The target is archaeal elongation factor 1-beta, a protein that helps recycle another elongation factor during translation.

Target sequence: MAKMFITLKIMPDDQETNLESVKTSIVKIIADFGGSFKEDSLEPVAFGLKALKIMYLIDESKGVDELCELISAVEGVGNVEAVDMRRAVG

The binder was a nanobody, with three variable loops (CDR1 to CDR3) on a framework, numbered here sequentially along its chain.

Starting binder: EVQLVESGGGLVQTGDSLRLSCAASGSDVSGYVMAWFRQAPGKQRELVARVDSRGRTMYADFAKVRFTISRDTAKQTVYLQMSSLRPEDTAVYYCAVVPPLAIYWGQGTQVTVSS

Backbone model:
């Protein structure tokens, strides 16, 4: 059974976007998609603007691009992309 | 709880316009994002556009110039005005409502653009 660790980088659509609210929505979408949330962090990207990074584990058969499209519908999300994808050992 | 019914799809020619509608029932959706996705045969679903409860919109790059999303909150309806249609726009178009906890889907409406 092959699983993948995937890290998404989510840019808010507005400096005022509540990233904790966005994270809550994204974690639930990941779970419904069949993934397991592992960790998150904030990455400074410009003056006053931070990106949300989320790492999750999922079966390699699940398409990361489809998940990114679903996340793009979440209120407050401006852009989402996979920035790291690694096969899980074990 | 939420039911979504799309309409307005059909067969059109390259360059034509088409307006899709999606009516929500069963629950009040005025506070949630409504969105259009599309899925061409053999491809994954992709976001076309979304509109939030405050009317703010976001579009996929391919849709930014040619498509317009709007909503009528009183009618619980979201629209997708499509112009300058191309064969690559051929897909099943799905309406979605995106509350914080889930995504609810319609059954889809077929749009076919002939060359």
């Amino acid at each position: 059974m092959a699983k993948m660790f995937i890290t998404l980088k989510i840019m808010p659509d507005d400096q005022e976007t509540n990233l904790e609210s966005v994270k809550t929505s994204i974690v639930k979408i990941i779970a419904d998609f069949g993934g397991s949330f592992k960790e998150d962090s904030l990455e400074p990207v410009a003056f006053g603007l931070k990106a949300l990074k989320i790492m999750y584990l999922i079966d390699e058969s699940k398409g990361v691009d489809e998940l990114c499209e679903l996340i793009s519908a979440v209120e407050g999300v401006g852009n989402v992309e996979a920035v790291d994808m690694r096969r899980a050992v074990g | 709880e939420v039911q979504l019914v799309e309409s307005g799809g059909g067969l059109v020619q390259t360059g034509d316009s088409l307006r899709l509608s999606c009516a929500a029932s069963g629950s009040d959706v005025s506070g949630y994002v409504m969105a259009w996705f599309r899925q061409a045969p053999g491809k994954q679903r992709e976001l076309v556009a979304r509109v939030d409860s405050r009317g703010r919109t976001m579009y996929a790059d391919f849709a930014k110039v040619r498509f317009t999303i709007s909503r009528d909150t009183a009618k619980q309806t979201v629209y997708l005005q499509m112009s300058s249609l191309r064969p690559e726009d051929t897909a099943v178009y799905y309406c979605a409502v995106v509350p914080p906890l889930a995504i609810y889907w319609g059954q889809g409406t077929q749009v076919t653009v002939s060359s």

The site on the target spanned two helical stretches, S21 to D32 and E66 to A73, the loop and strand from V74 to N79, and an acidic loop carrying D13, D14 and E16. All structures and binding effects described here were computed rather than measured. Every edit was to the binder, and each round was built on and compared with the best design so far, initially the starting sequence.

## Round 1: R50E

R50, in CDR2, formed a salt bridge with target D13, hydrogen-bonded to the backbone of S72, V74 and V77, and rested against A73. On a quick computational pass, R50E seemed to hurt binding badly. The model could not place the variant reliably. Glutamate cannot donate hydrogen bonds to backbone carbonyls and would probably repel D13.

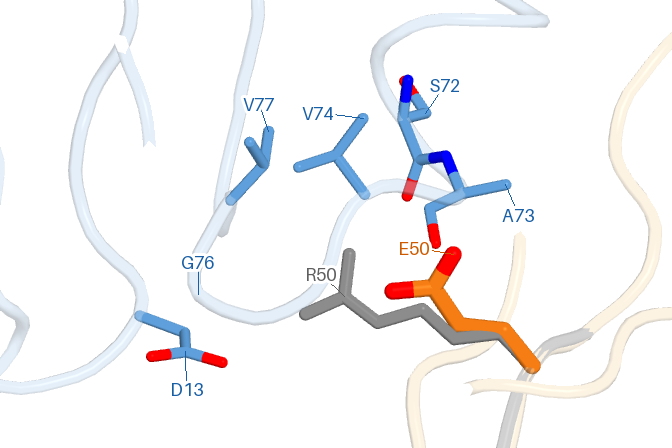
R50E laid onto the earlier pose near target D13, S72, V74 and V77, with the old side chain gray, the new one orange and target residues blue. Dashes in these pictures mark polar contacts in a single prediction; the text follows the consensus of the predictions, so the two can differ.

## Round 2: R50S

The same arginine, which reached target D13 and the backbone around V74, became serine. With R50S, predicted binding weakened sharply, and again no dependable pose emerged. Serine is uncharged, so repulsion could not explain both results. The loss of arginine's reach and hydrogen-bond donors was the likelier common cause.

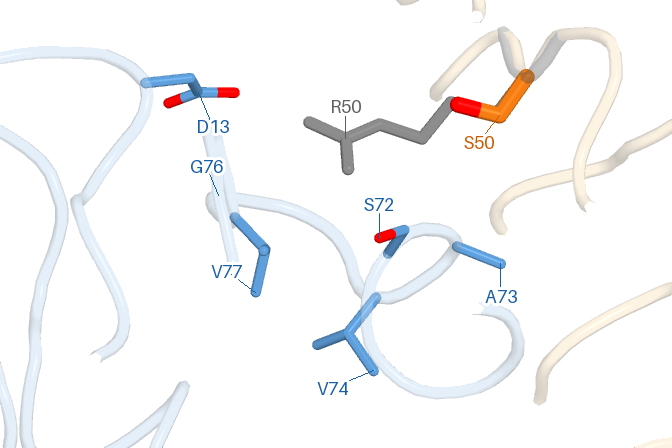
R50S laid onto the earlier pose near target D13, S72, V74 and V77.

## Round 3: V98T/L101T

In CDR3, V98 lay against target A73 and L101 against K28. For this binder, V98T/L101T was predicted to hinder binding severely. The pose became uncertain. Putting hydroxyls into nonpolar contacts may have been costly, but neither edit could be blamed separately.

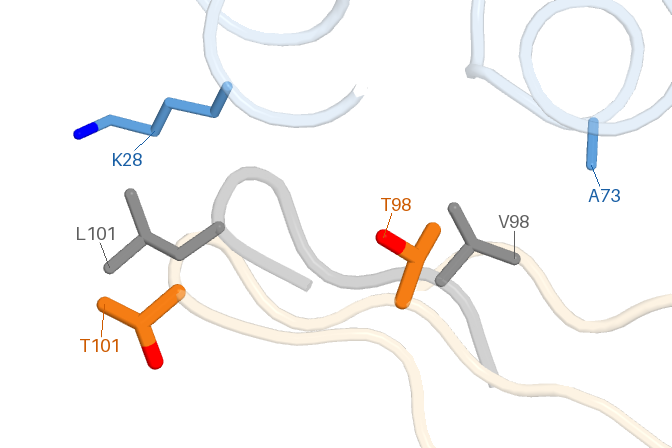
V98T/L101T laid onto the earlier pose beside target K28 and A73.

## Round 4: M58K

M58, in CDR2, leaned on target S72 and G78. My read of the prediction for M58K was a probable gain in affinity, and the edit was carried forward.

K58 hydrogen-bonded to the backbone of G78. Elsewhere, binder S53 gained a hydrogen bond to target E75, although binder D52 now sat near the like-charged D13. Lysine probably suited this acidic surface because it kept methionine's length while adding a positive, hydrogen-bonding tip.

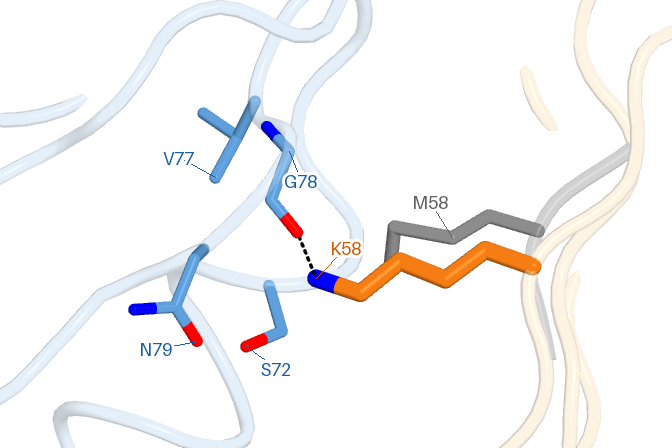
M58K beside target S72, V77, G78 and N79.

## Round 5: S53F/R56T

In CDR2, S53 hydrogen-bonded to target E75, and R56 formed salt bridges with D13 and D14. Computationally, the binder carrying S53F/R56T bound less favorably than the best design so far. F53 rested against E75, while T56 made no lasting contact. Giving up polar partners for these acids probably cost more than the ring supplied.

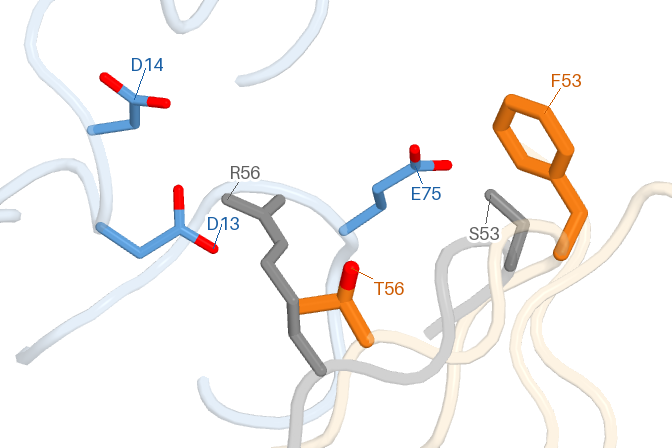
S53F/R56T with target D13, D14 and E75.

## Round 6: A35L

A35, at the end of CDR1, had no stable contact with the target. Checked in silico, A35L looked like a downgrade. L35 reached target A73, but the pose shifted: binder F37 lost A73, and binder V33 moved from E75 to A73. The larger side chain probably displaced an existing fit.

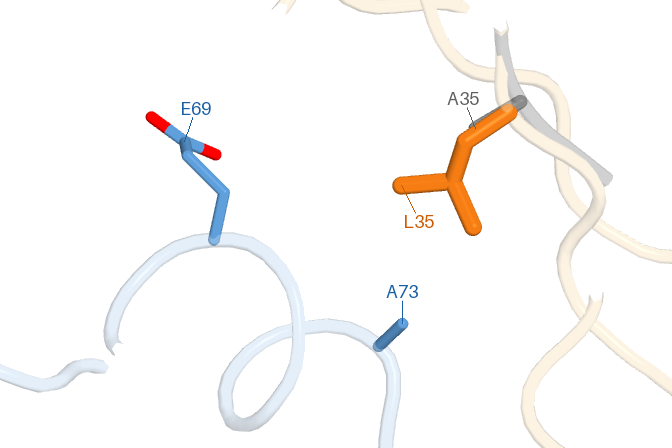
A35L near target E69 and A73, with the old binder laid onto the new pose.

## Round 7: V33I/R50S

V33, in CDR1, touched target E75, while R50 engaged D13, A73 and the backbone of V74 and V77. On a quick computational pass, V33I/R50S seemed to hurt binding greatly. No reliable pose was found. R50S had done the same alone, so this said little about isoleucine except that it offered no rescue.

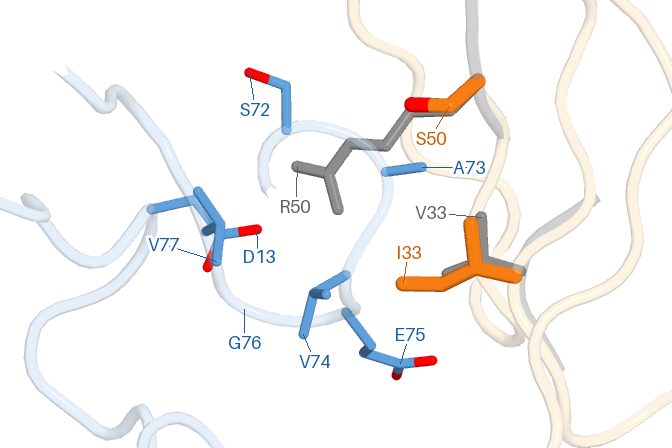
V33I/R50S laid onto the earlier pose near target D13 and S72 to V77.

## Round 8: D52H/R54K

In CDR2, D52 touched target E75 and lay close to both its negative charge and that of D13, while R54 formed a salt bridge with D14. With D52H/R54K, predicted binding fell steeply. The complex could not be modelled with confidence. Histidine's bulk or lysine's shorter reach might have mattered, but the earlier contacts did not settle it.

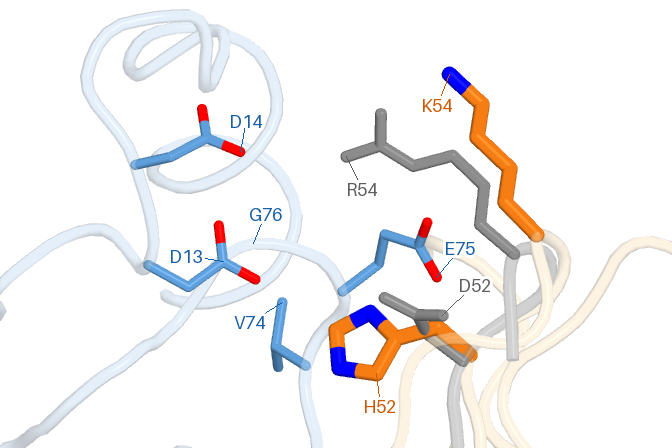
D52H/R54K near target D13, D14 and E75.

## Round 9: S53D

Binder S53 donated a hydrogen bond to target E75. For this binder, S53D was predicted to be about neutral, and it was not kept. D53 put a negative charge near E75, but binder D52 lost its contact with E75 and its proximity to D13. One repulsion may have been traded for another.

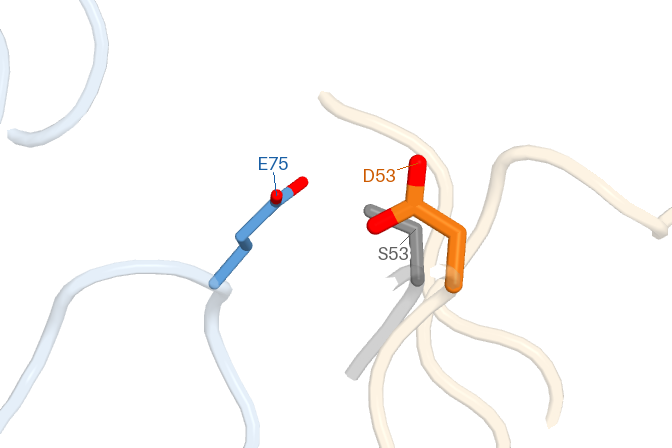
S53D beside target E75.

## Round 10: V33A/D52T

Binder V33 and D52 both pressed against target E75, with D52 also near the charge of D13. I read the prediction for V33A/D52T as a probable gain in affinity, and both edits were carried forward.

A33 still touched E75, and the binder's backbone at positions 33 and 53 now hydrogen-bonded to it. T52 only grazed D13 and E75. Binder K58 gained a hydrogen bond to target S72, while framework R45 lost its salt bridge with target E66. Less bulk and less negative charge plausibly let E75 settle against the binder's backbone, though neither edit was tested alone.

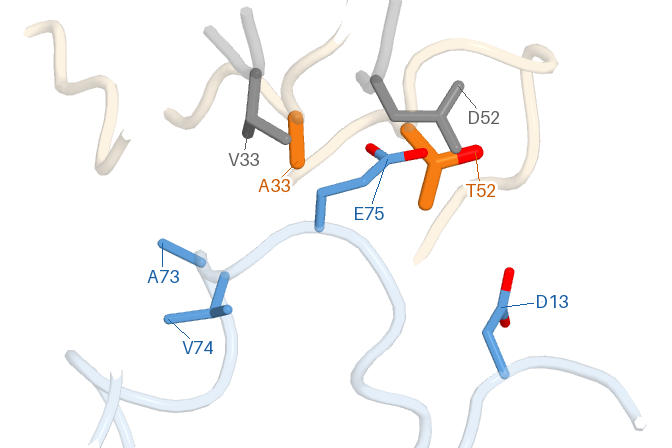
V33A/D52T with target D13, A73, V74 and E75.

## Round 11: A102D

A102, in CDR3, just brushed target K28. Computationally, the binder carrying A102D bound far less favorably than the best design so far. D102 lay near target D32, binder R50 lost its hydrogen bond to the S72 backbone, and binder V98 lost contact with I29. In this design, repulsion from D32 may have unsettled the wider interface.

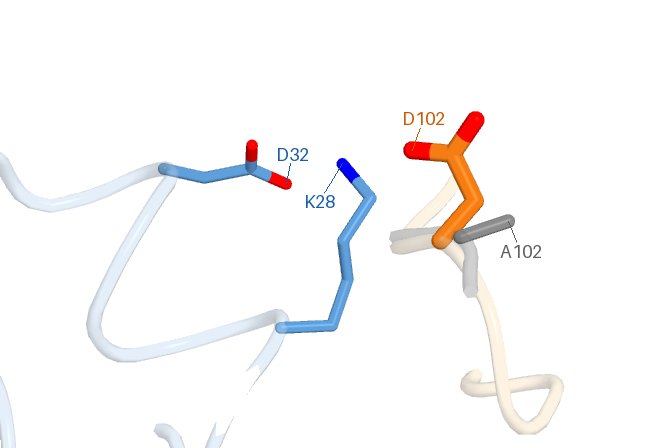
A102D near target K28 and D32.

## Round 12: G31D

G31, in CDR1, made only glancing contact with target E75. Checked in silico, G31D looked like a wash and was not kept. D31 was just as peripheral, probably too far out for its charge to matter.

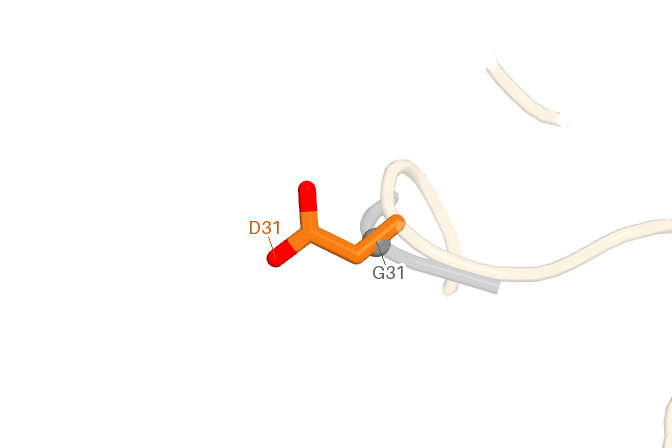
G31D, with no target residue close enough to be drawn.

## Round 13: V98I/A102D

Binder V98 nestled against target I29, A73 and V74, and A102 skimmed K28. On a quick computational pass, V98I/A102D seemed to hurt binding. I98 kept I29 and V74 but lost A73, while D102 only brushed K28. The loss was milder than with A102D alone, suggesting that isoleucine partly offset the aspartate's cost.

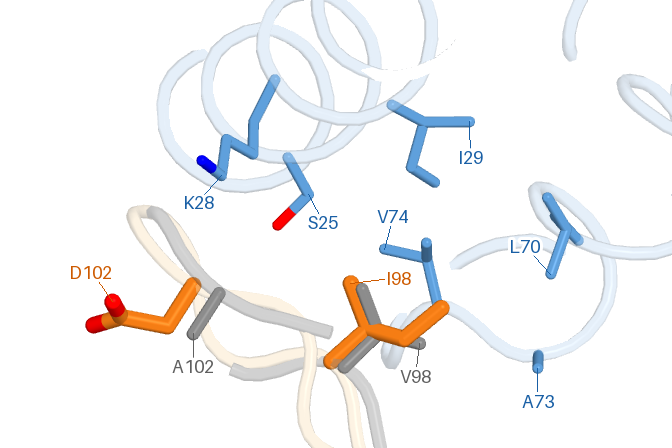
V98I/A102D with target K28, I29, L70, A73 and V74.

## Round 14: R50H/I103M

Binder R50 hydrogen-bonded to the backbone of target S72 and V77, and I103, in CDR3, lay against I29. With R50H/I103M, predicted binding weakened drastically. No trustworthy pose remained. Histidine probably could not match arginine's reach, in line with the other replacements there, although methionine's share was unknown.

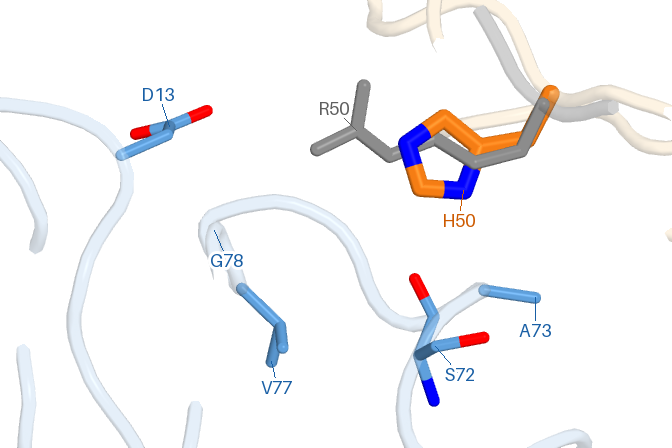
R50H near target D13, S72, A73, V77 and G78.

## Round 15: Y32K

Binder Y32, in CDR1, scarcely met target E75. For this binder, Y32K was predicted to hinder binding severely. The pose became unreliable, which so faint a contact did not explain. The tyrosine may have supported the binder's own loops.

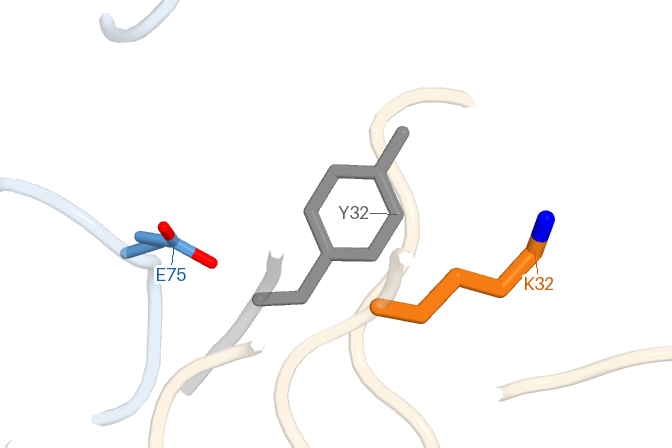
Y32K near target E75.

## Round 16: S53N/R56M

Binder S53 hydrogen-bonded to target E75 through both side chain and backbone, while R56 lay against D13 and formed salt bridges with D13 and D14. My read of the prediction for S53N/R56M was probably a large loss in affinity. The model found no convincing placement. Methionine cannot pair with acids, and asparagine may have fitted poorly against E75, but their effects were not separated.

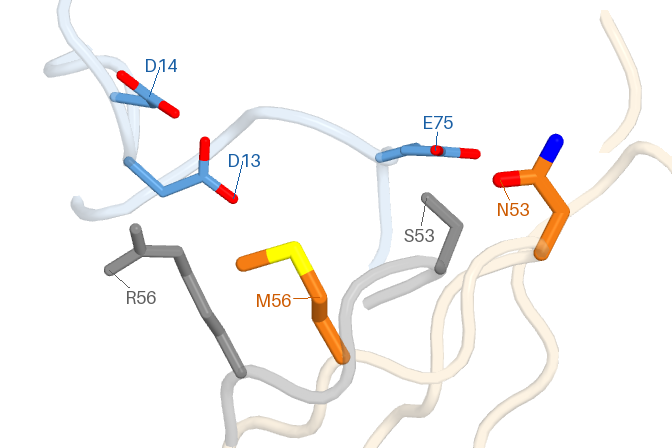
S53N/R56M with target D13, D14 and E75.

## Round 17: V98I/L101A

Binder V98 contacted target I29, A73 and V74, and L101 now rested on T24. Computationally, the binder carrying V98I/L101A bound more favorably than the best design so far, and both edits were carried forward.

I98 kept valine's contacts and added target L70. A101 only grazed T24, S25 and K28, while binder P100 came to rest on T24. Isoleucine may have filled the nonpolar patch between the helices as alanine let the loop settle, but the credit belonged to the pair.

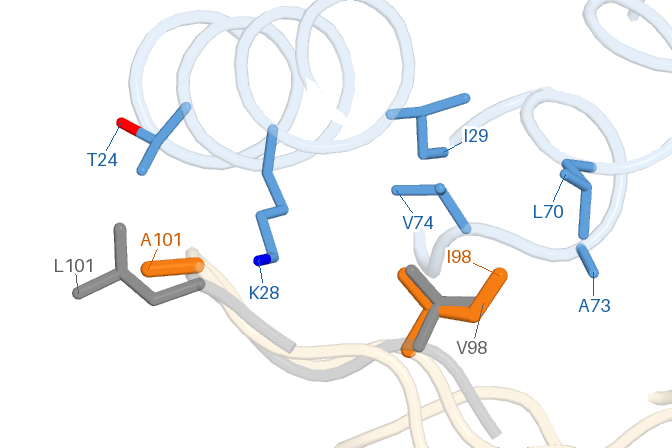
V98I/L101A with target T24, K28, I29, L70, A73 and V74.

## Round 18: G31D/A102D

Binder G31 lay at the fringe of target E75, and A102 at the fringe of K28. Checked in silico, G31D/A102D looked like a wash and was not kept. Both aspartates stayed marginal, and D102 showed no close approach to target D32. The remodelled CDR3 may have accommodated it, though the contacts did not establish why its earlier cost disappeared.

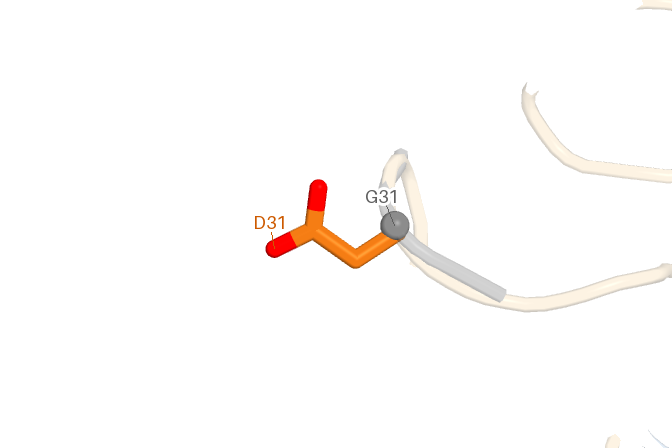
G31D, with no target residue near enough to be shown.

## What the target wants from a binder

The best design overall came from round 17 and carried V33A/D52T/M58K/V98I/L101A. It was predicted to bind far better than the start, with a confidently modelled interface.

Final binder: EVQLVESGGGLVQTGDSLRLSCAASGSDVSGYAMAWFRQAPGKQRELVARVTSRGRTKYADFAKVRFTISRDTAKQTVYLQMSSLRPEDTAVYYCAVIPPAAIYWGQGTQVTVSS

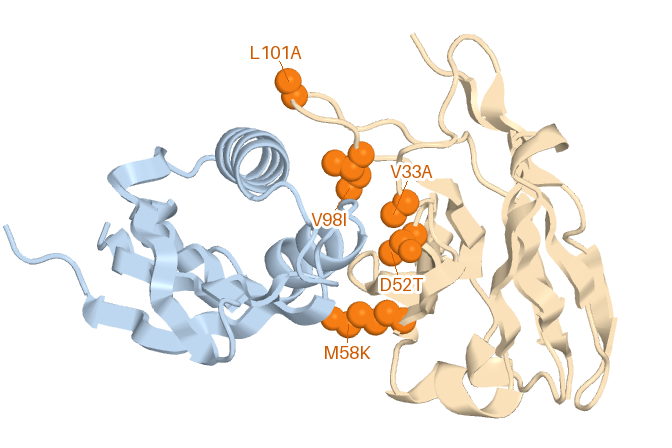
The final complex, with the target pale blue, the binder pale orange and side chains that differ from the start as orange spheres.

The predictions favored long, positive side chains in CDR2. Binder R50 hydrogen-bonded to the backbone of target S72 and V77, and every variant replacing it fared far worse. R54 and R56 paired with the target's acidic D13, D14 and E16 loop, while K58 bonded to S72 and the G78 backbone. Around target E75, the favored arrangement was small and uncharged, with binder A33, T52 and S53 leaving backbone hydrogen bonds available.

On the helices, the predictions favored fitted nonpolar contacts. Binder I98 sat among target I29, L70, A73 and V74, together with a small A101 and supported by P100, I103 and framework F37 and W105. Framework L47 held target E69.

The predictions argued against replacing binder R50, enlarging A35 to leucine or swapping Y32 for lysine. Paired edits that removed R54 or R56, or made positions 98 and 101 polar, also fared poorly. Added acids never brought a predicted gain: they were tolerated at binder positions 31 and 53, while the cost at 102 depended on the rest of the design.